Target, the UPF0310 protein ENH56_10745 from Pseudomonadota (possibly a single domain of it): MLEEPQFWIGVACRSHVKVGVAGGFCQLGHGKLAPVKRLKRGDGLIYYSPRETLDDRNTVQVFTAIGKVLDDAPYEVEQKPGFCPMRRDVLYLKSEDASIRDLLHKLNFTKGLGSSWGMVFRRSSIQIEREDFARIADCMSTSMTRWE

Starting binder, a nanobody numbered sequentially along its chain: QVQLVESGGGSVQAGGSLRLSCAASGSTLSNYTVGWFRQAPGKEREGVAALNAAADLAYYADSVKGRFTVSLDNAKNTVYLQMNSLKPEDTALYYCAARNVFRPSGDFFRNADYWGQGTQVTVSA

In silico complex, binder last:
Amino acid sequence: MLEEPQFWIGVACRSHVKVGVAGGFCQLGHGKLAPVKRLKRGDGLIYYSPRETLDDRNTVQVFTAIGKVLDDAPYEVEQKPGFCPMRRDVLYLKSEDASIRDLLHKLNFTKGLGSSWGMVFRRSSIQIEREDFARIADCMSTSMTRWE
Amino acid sequence: QVQLVESGGGSVQAGGSLRLSCAASGSTLSNYTVGWFRQAPGKEREGVAALNAAADLAYYADSVKGRFTVSLDNAKNTVYLQMNSLKPEDTALYYCAARNVFRPSGDFFRNADYWGQGTQVTVSA
Repeated sequence: MLEEPQFWIGVACRSHVKVGVAGGFCQLGHGKLAPVKRLKRGDGLIYYSPRETLDDRNTVQVFTAIGKVLDDAPYEVEQKPGFCPMRRDVLYLKSEDASIRDLLHKLNFTKGLGSSWGMVFRRSSIQIEREDFARIADCMSTSMTRWE
Repeated sequence: QVQLVESGGGSVQAGGSLRLSCAASGSTLSNYTVGWFRQAPGKEREGVAALNAAADLAYYADSVKGRFTVSLDNAKNTVYLQMNSLKPEDTALYYCAARNVFRPSGDFFRNADYWGQGTQVTVSA
């Protein structure tokens, strides 16, 4: 019996997403184990970036990357002295940025929240339905082919 | 087996431009992250720019953002680094590197699989 993939939103600033995409990895919750341990091989991951950098001056509010989890277990790296984040390997797909503003009323996990929608993204990662993931992927010009 | 050959290095005055090329053979780069490192004398090698060709998304070090652009010509299987507004501190030996996006563990900036021999860039005041 094939396990069905799970689908996730990760939250990180766009500059950190670009590093992960170049490196072929993800980090969630500022490098914590628990969020990346929940990811399974074959799961879908979309990054939402509320801002360009950790400095709030560059607010963007876009979905910035989409990929498929490639490995079975987290691994640790020493990214810099004293900082040893936990990671998962991700195959990132070609995509376009997509504004959350165009999707708020369509996504099951955000519709009906009105002006409070941003509170959903206070968590570093969020499990979402396949239907919502597919809607975001479509707006990012990315097909669901990698998830059957 | 990917082989990488850099070209386009040279000497230029501050404020000038150069374009580095990295021709790849042995495999197409469409499933690779490819990019550029540099090493100045007495300094550690640092990542400058990278392009995940599968994702079509680029990364730049803070020191070069807005001045350097990485790109891929799929037909020529060649990665370019366009370097504008060059400064004397950009003087270094520049290396092209590549990592297959399907390979596990680590990242391009720590675990690149293939390396070129390097091309020298010298920026005079």

The site spanned a target helix (Lys18 to Gly23), strand residues from Arg87 to Tyr92, and neighboring loops. At the start, the binder's CDR1 and CDR2 met the helix, CDR2 also reached target Tyr92 and Lys94, and CDR3 lay across target Phe25, Arg87, Asp89 and Leu91. All structures and outcomes here were computed, and none was measured. Each design was built on the incumbent, the best binder so far.

## Design 1: P104K

Applied to the starting binder, P104K was predicted to be binding-neutral. In CDR3, Pro104 had only grazed target Asp89. The lysine rested against target Asp71 but also approached the like-charged Arg41, so gain and cost may have canceled. Proline stayed.

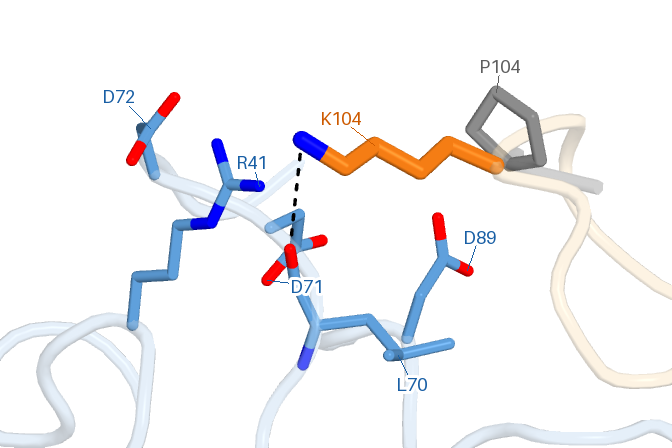
P104K near target Arg41, Asp71 and Asp89, with the old side chain gray, the new one orange and target residues blue. These views use one predicted model apiece and draw its polar contacts as dashes; the text counts only contacts that most of the models share.

## Design 2: T33D

The T33D substitution sharply reduced predicted affinity and was dropped. Thr33, in CDR1, had leaned on target Ala22 and hydrogen-bonded to its backbone. With aspartate, no reliable binding pose emerged. A carboxylate normally cannot donate a hydrogen bond and is costly to bury, either of which could explain the loss.

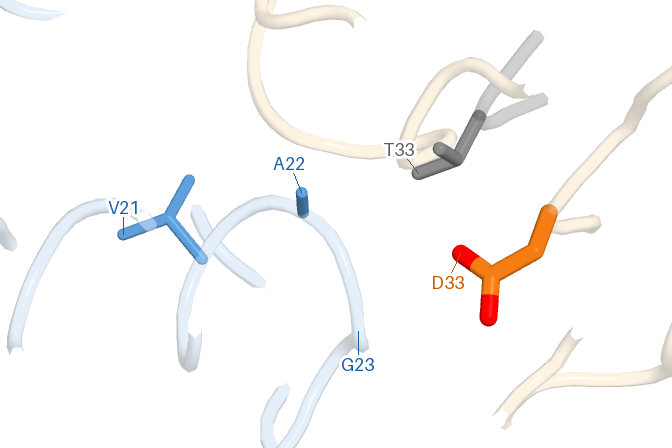
T33D beside target Val21, Ala22 and Gly23.

## Design 3: L57V

The binder bearing L57V was predicted to stick better than the incumbent, and replaced it. In CDR2, valine packed against target Lys18 and Val21 just as leucine had, while binder Ala54 lost a backbone hydrogen bond to target Lys94. The shorter side chain may have fitted the helix more comfortably, but the contacts did not explain the gain.

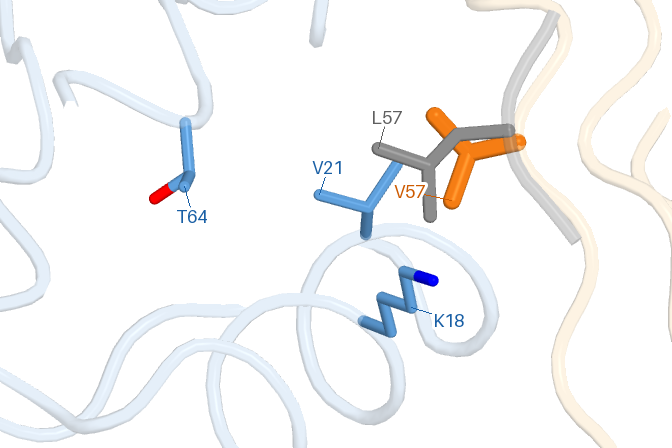
L57V with target Lys18, Val21 and Thr64.

## Design 4: T33S

Relative to the incumbent, T33S seemed to leave predicted complex formation unaffected. Serine kept the hydrogen bond to the backbone of target Ala22 but gave up the packing against it. This suggested that the hydroxyl mattered more than the methyl group. Threonine was retained.

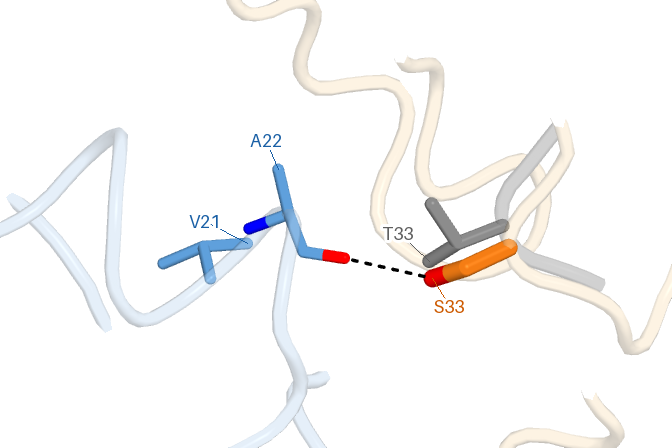
T33S beside target Val21 and Ala22.

## Design 5: T33V and D107R

For T33V with D107R, the computed verdict was a severely impaired binder. No dependable pose was found, and the pair was discarded. Valine removed the hydroxyl that had bonded to target Ala22. In CDR3, Asp107 had packed against target Phe25 and formed a salt bridge with Arg87, so arginine would have exchanged attraction for repulsion. Either change could have been responsible.

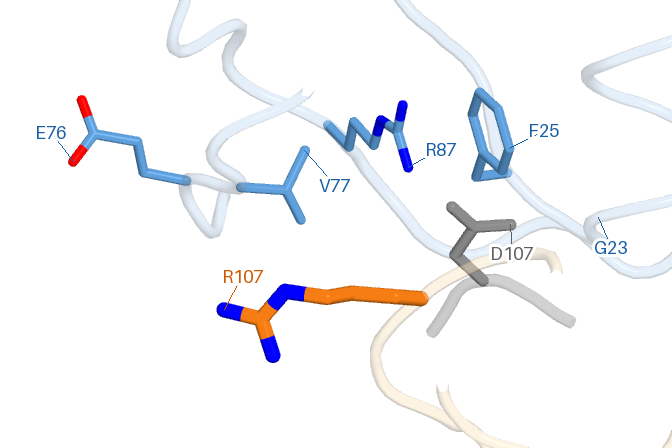
D107R laid onto the earlier design's pose, near target Gly23, Phe25 and Arg87.

## Design 6: Y59Q and R99L

Together, Y59Q and R99L amounted to a large predicted loss for binding. Tyr59 of CDR2 had covered target Val19, a nonpolar contact that glutamine would be less suited to make. Arg99 of CDR3 had no consistent target partner at this stage, though it may have supported its loop. The variant could not be placed with confidence, the cause remained unresolved, and neither substitution was kept.

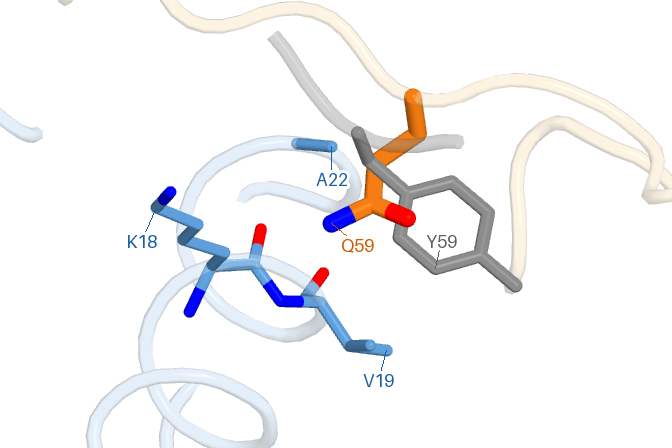
Y59Q near target Lys18, Val19 and Ala22.

## Design 7: A54V and P104A

Applied to the incumbent, A54V with P104A favored predicted binding, and both were carried forward. In CDR2, Ala54 had brushed target Leu93 and Lys94, and valine extended that light contact to Tyr92. Pro104 had by now settled against target Asp89, whereas alanine lay against Leu70 and Asp71. Binder Thr33 lost its packing on target Ala22. Added nonpolar surface or a more flexible CDR3 might have helped, but neither substitution could be credited alone.

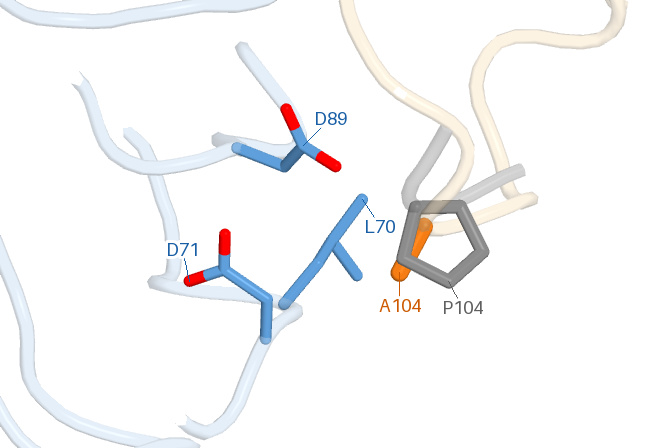
P104A with target Leu70, Asp71 and Asp89.

## Design 8: D113E

The D113E substitution was neutral with respect to predicted affinity. Neither acid made lasting contact with the target from this CDR3 position, although binder Asp107 lost its packing on target Gly23. Little would be expected from a conservative change away from the interface, and aspartate stayed.

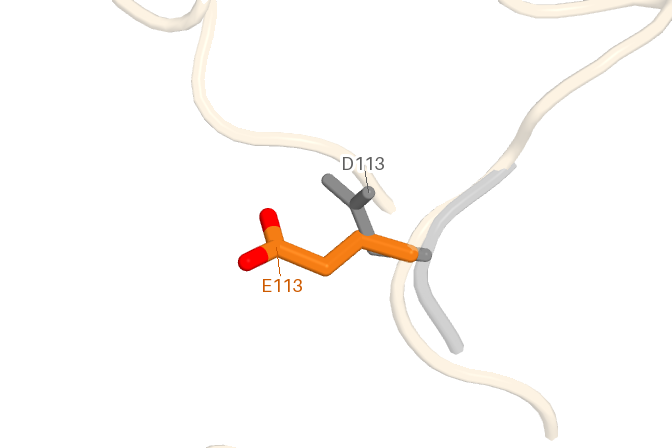
D113E, with no target residue close enough to be drawn.

## Design 9: V54G

The binder bearing V54G was predicted to stick less well than the incumbent. Valine had skimmed target Tyr92, Leu93 and Lys94, while glycine retained only a faint contact with Lys94. Removing the side chain may have cost useful surface or loosened CDR2. Valine was kept, although this comparison did not establish its advantage over the original alanine.

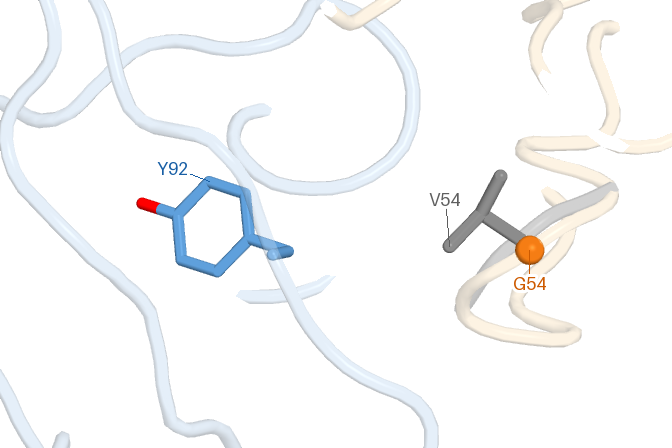
V54G near target Tyr92.

## Design 10: T33F and N52M

Relative to the incumbent, T33F with N52M strongly disfavored modelled complex formation. Binder Thr33 and Asn52 had hydrogen-bonded to the backbone of target Ala22 and Val21, respectively, with Asn52 also packing against Val21. The larger, nonpolar replacements could not reproduce those bonds and may have crowded the helix. No credible pose resulted, and both were dropped with their separate effects unknown.

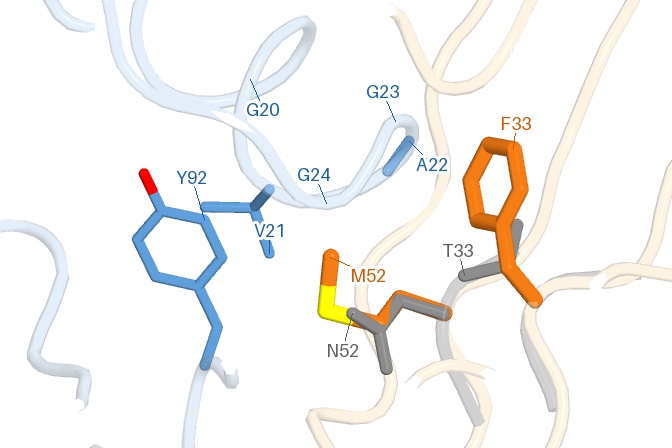
T33F and N52M laid onto the earlier design's pose, near target Val21, Ala22 and Tyr92.

## Design 11: R103V

For R103V, the computed verdict was an equivalent binder. Arginine and valine alike made only glancing contact with target Leu70, so this CDR3 position appeared to need neither length nor positive charge. The incumbent stood.

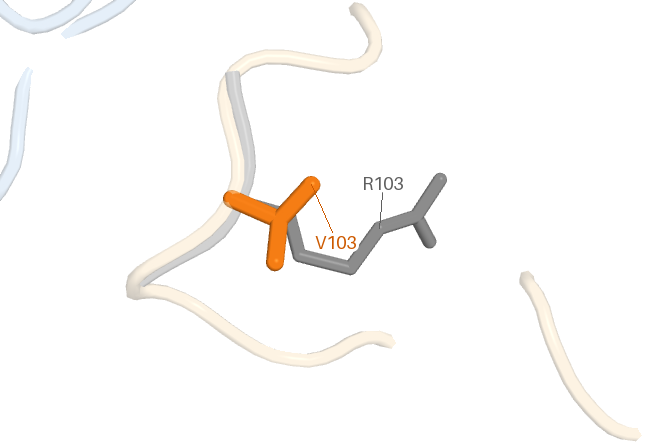
R103V, with no target residue near enough to be shown.

## Design 12: V54D and F108L

V54D with F108L came out as a heavy predicted loss for binding, and was not kept. Aspartate still grazed target Tyr92 and Lys94 but no longer reached Leu93. In CDR3, leucine preserved the packing and backbone hydrogen bond that Phe108 had made with target Gly23.

Nearby binder residues rearranged: Asp107 and Arg110 engaged target Tyr75, Asp107 left Gly23, and Phe109 moved from Ala22 to Phe25. A poorly accommodated charge at 54 or the missing ring at 108 might have been at fault, but the contacts did not settle it.

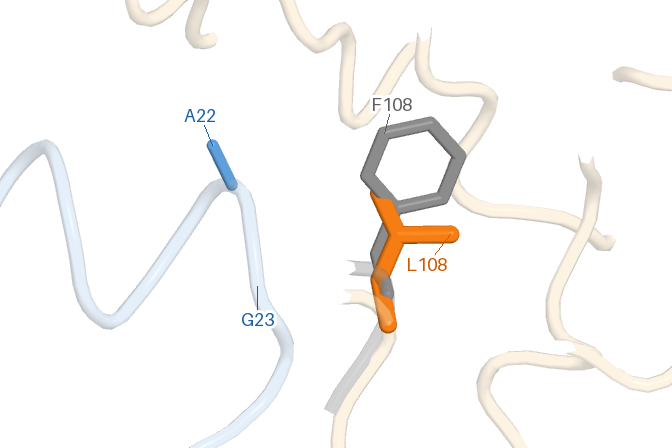
F108L with target Ala22 and Gly23.

## Design 13: A55M

Applied to the incumbent, A55M strongly disfavored predicted binding. Ala55 of CDR2 had rested on target Tyr92. Methionine additionally reached target Val21, Leu93 and Lys94, while binder Val101 lost its packing on target Leu91. The longer side chain may have wedged the partners out of alignment, showing how extra contact can accompany a poorer fit. Alanine stayed.

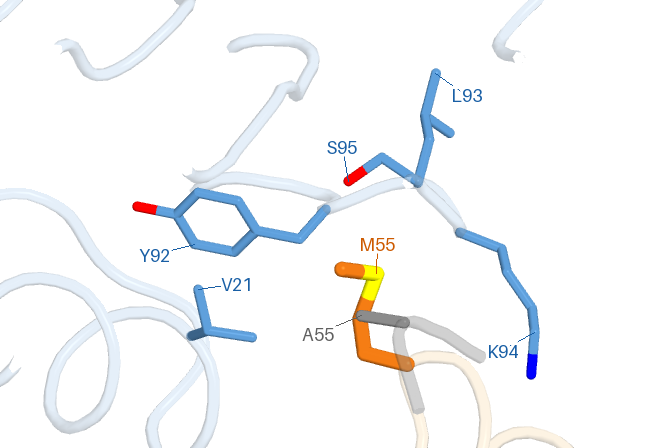
A55M among target Val21, Tyr92, Leu93 and Lys94.

## Design 14: R110T

The R110T substitution enhanced predicted affinity and entered the incumbent. Threonine kept this CDR3 position against target Val77 but lacked the arginine's hydrogen bond to the Glu78 backbone. Binder Asp107 left target Gly23 and hydrogen-bonded to Tyr75 through both backbone and side chain, while binder Asn52 shifted its packing from target Val21 to Ala22. Shedding a long, positive side chain near target Arg87 may have let the loop settle better.

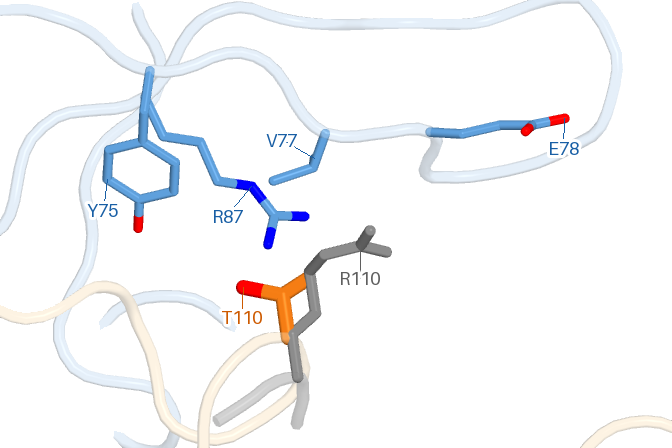
R110T with target Tyr75, Val77, Glu78 and Arg87.

## Design 15: F102K and F108Y

The binder bearing F102K and F108Y was predicted to stick about as well as the incumbent. Lysine replaced the phenylalanine's packing on target Leu91, presumably through its hydrocarbon stem, but brought its charge close to target Arg146. Tyr108 kept the packing and backbone hydrogen bond with target Gly23. Both CDR3 changes seemed tolerated, though they could have offset each other, and neither was adopted.

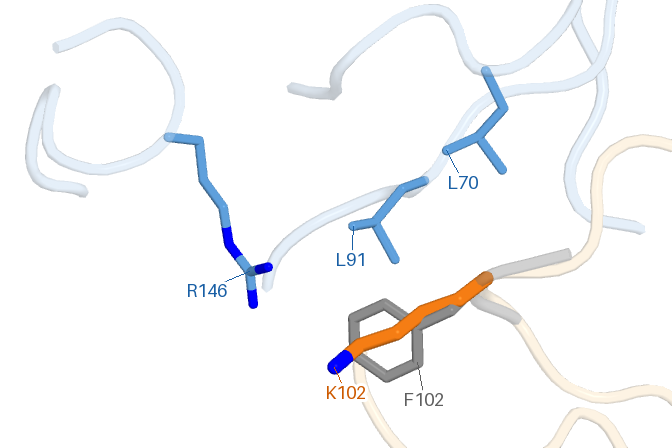
F102K with target Leu70, Leu91 and Arg146.

## Design 16: V101M and G106H

Relative to the incumbent, V101M with G106H left modelled complex formation about the same. In CDR3, methionine traded the valine's packing on target Leu91 for light contacts with Gly23, Gly24, Leu70 and Leu91. Histidine kept the glycine's backbone hydrogen bond to target Asp89 and added packing on Tyr75, while binder Asp107 returned to target Gly23. Gains and losses may have balanced, and the incumbent was unchanged.

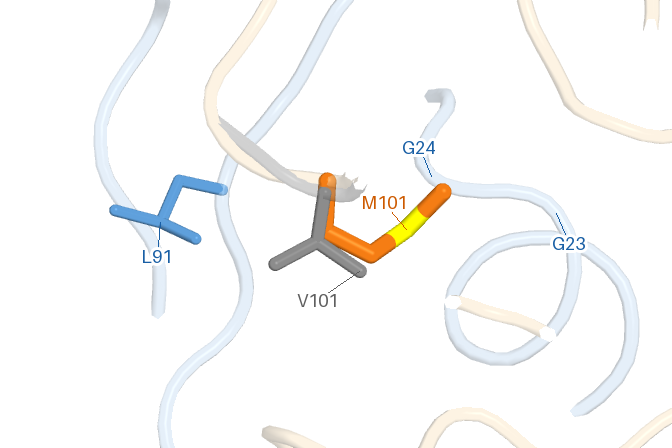
V101M near target Gly23, Gly24 and Leu91.

## The resulting binder

The best binder was design 14, carrying A54V, L57V, P104A and R110T. Its interface was modelled with confidence, and it was predicted to bind far better than the starting nanobody.

Final sequence: QVQLVESGGGSVQAGGSLRLSCAASGSTLSNYTVGWFRQAPGKEREGVAALNAVADVAYYADSVKGRFTVSLDNAKNTVYLQMNSLKPEDTALYYCAARNVFRASGDFFTNADYWGQGTQVTVSA

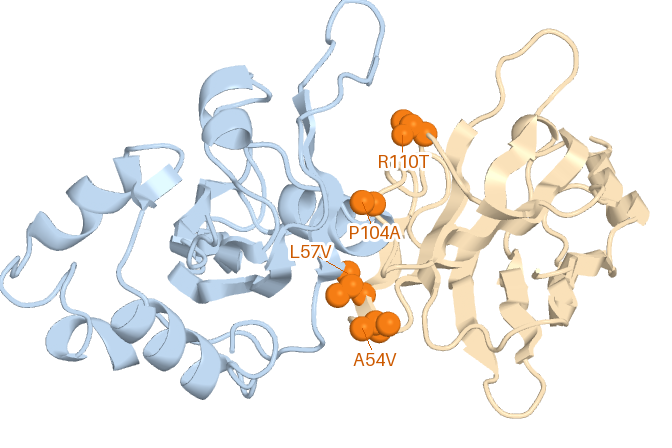
The final complex, with the target pale blue, the binder pale orange and side chains that differ from the start as orange spheres.

## What the target favored

Along the target helix, the predictions favored small polar side chains able to bond to the backbone: threonine or serine at binder position 33, and Asn52 beside it. Nonpolar contact came from binder Val57 on target Lys18 and Val21, and binder Tyr59 on target Val19. Near target Tyr92, they favored a compact alanine at 55 and valine at 54.

In the final model, CDR3 carried the rest. Binder Asp107 paired with target Arg87 and Tyr75, and binder Arg99 formed a salt bridge with target Asp89. The binder backbone at 105 and 106 also bonded to Asp89, and at 108 to Gly23. Binder Val101 and Phe102 covered target Leu91, binder Phe109 lay on target Gly23 and Phe25, and the small Ala104 and Thr110 met target Leu70 and Val77, respectively. Positions 103 and 113 appeared permissive.

The predictions argued against aspartate at 33, glycine at 54 and a long side chain at 55. They also cautioned against reversing the charge at 107, placing an acid at 54, or replacing Asn52, Tyr59, Arg99 or the ring at 108, although each of those changes was seen only alongside another.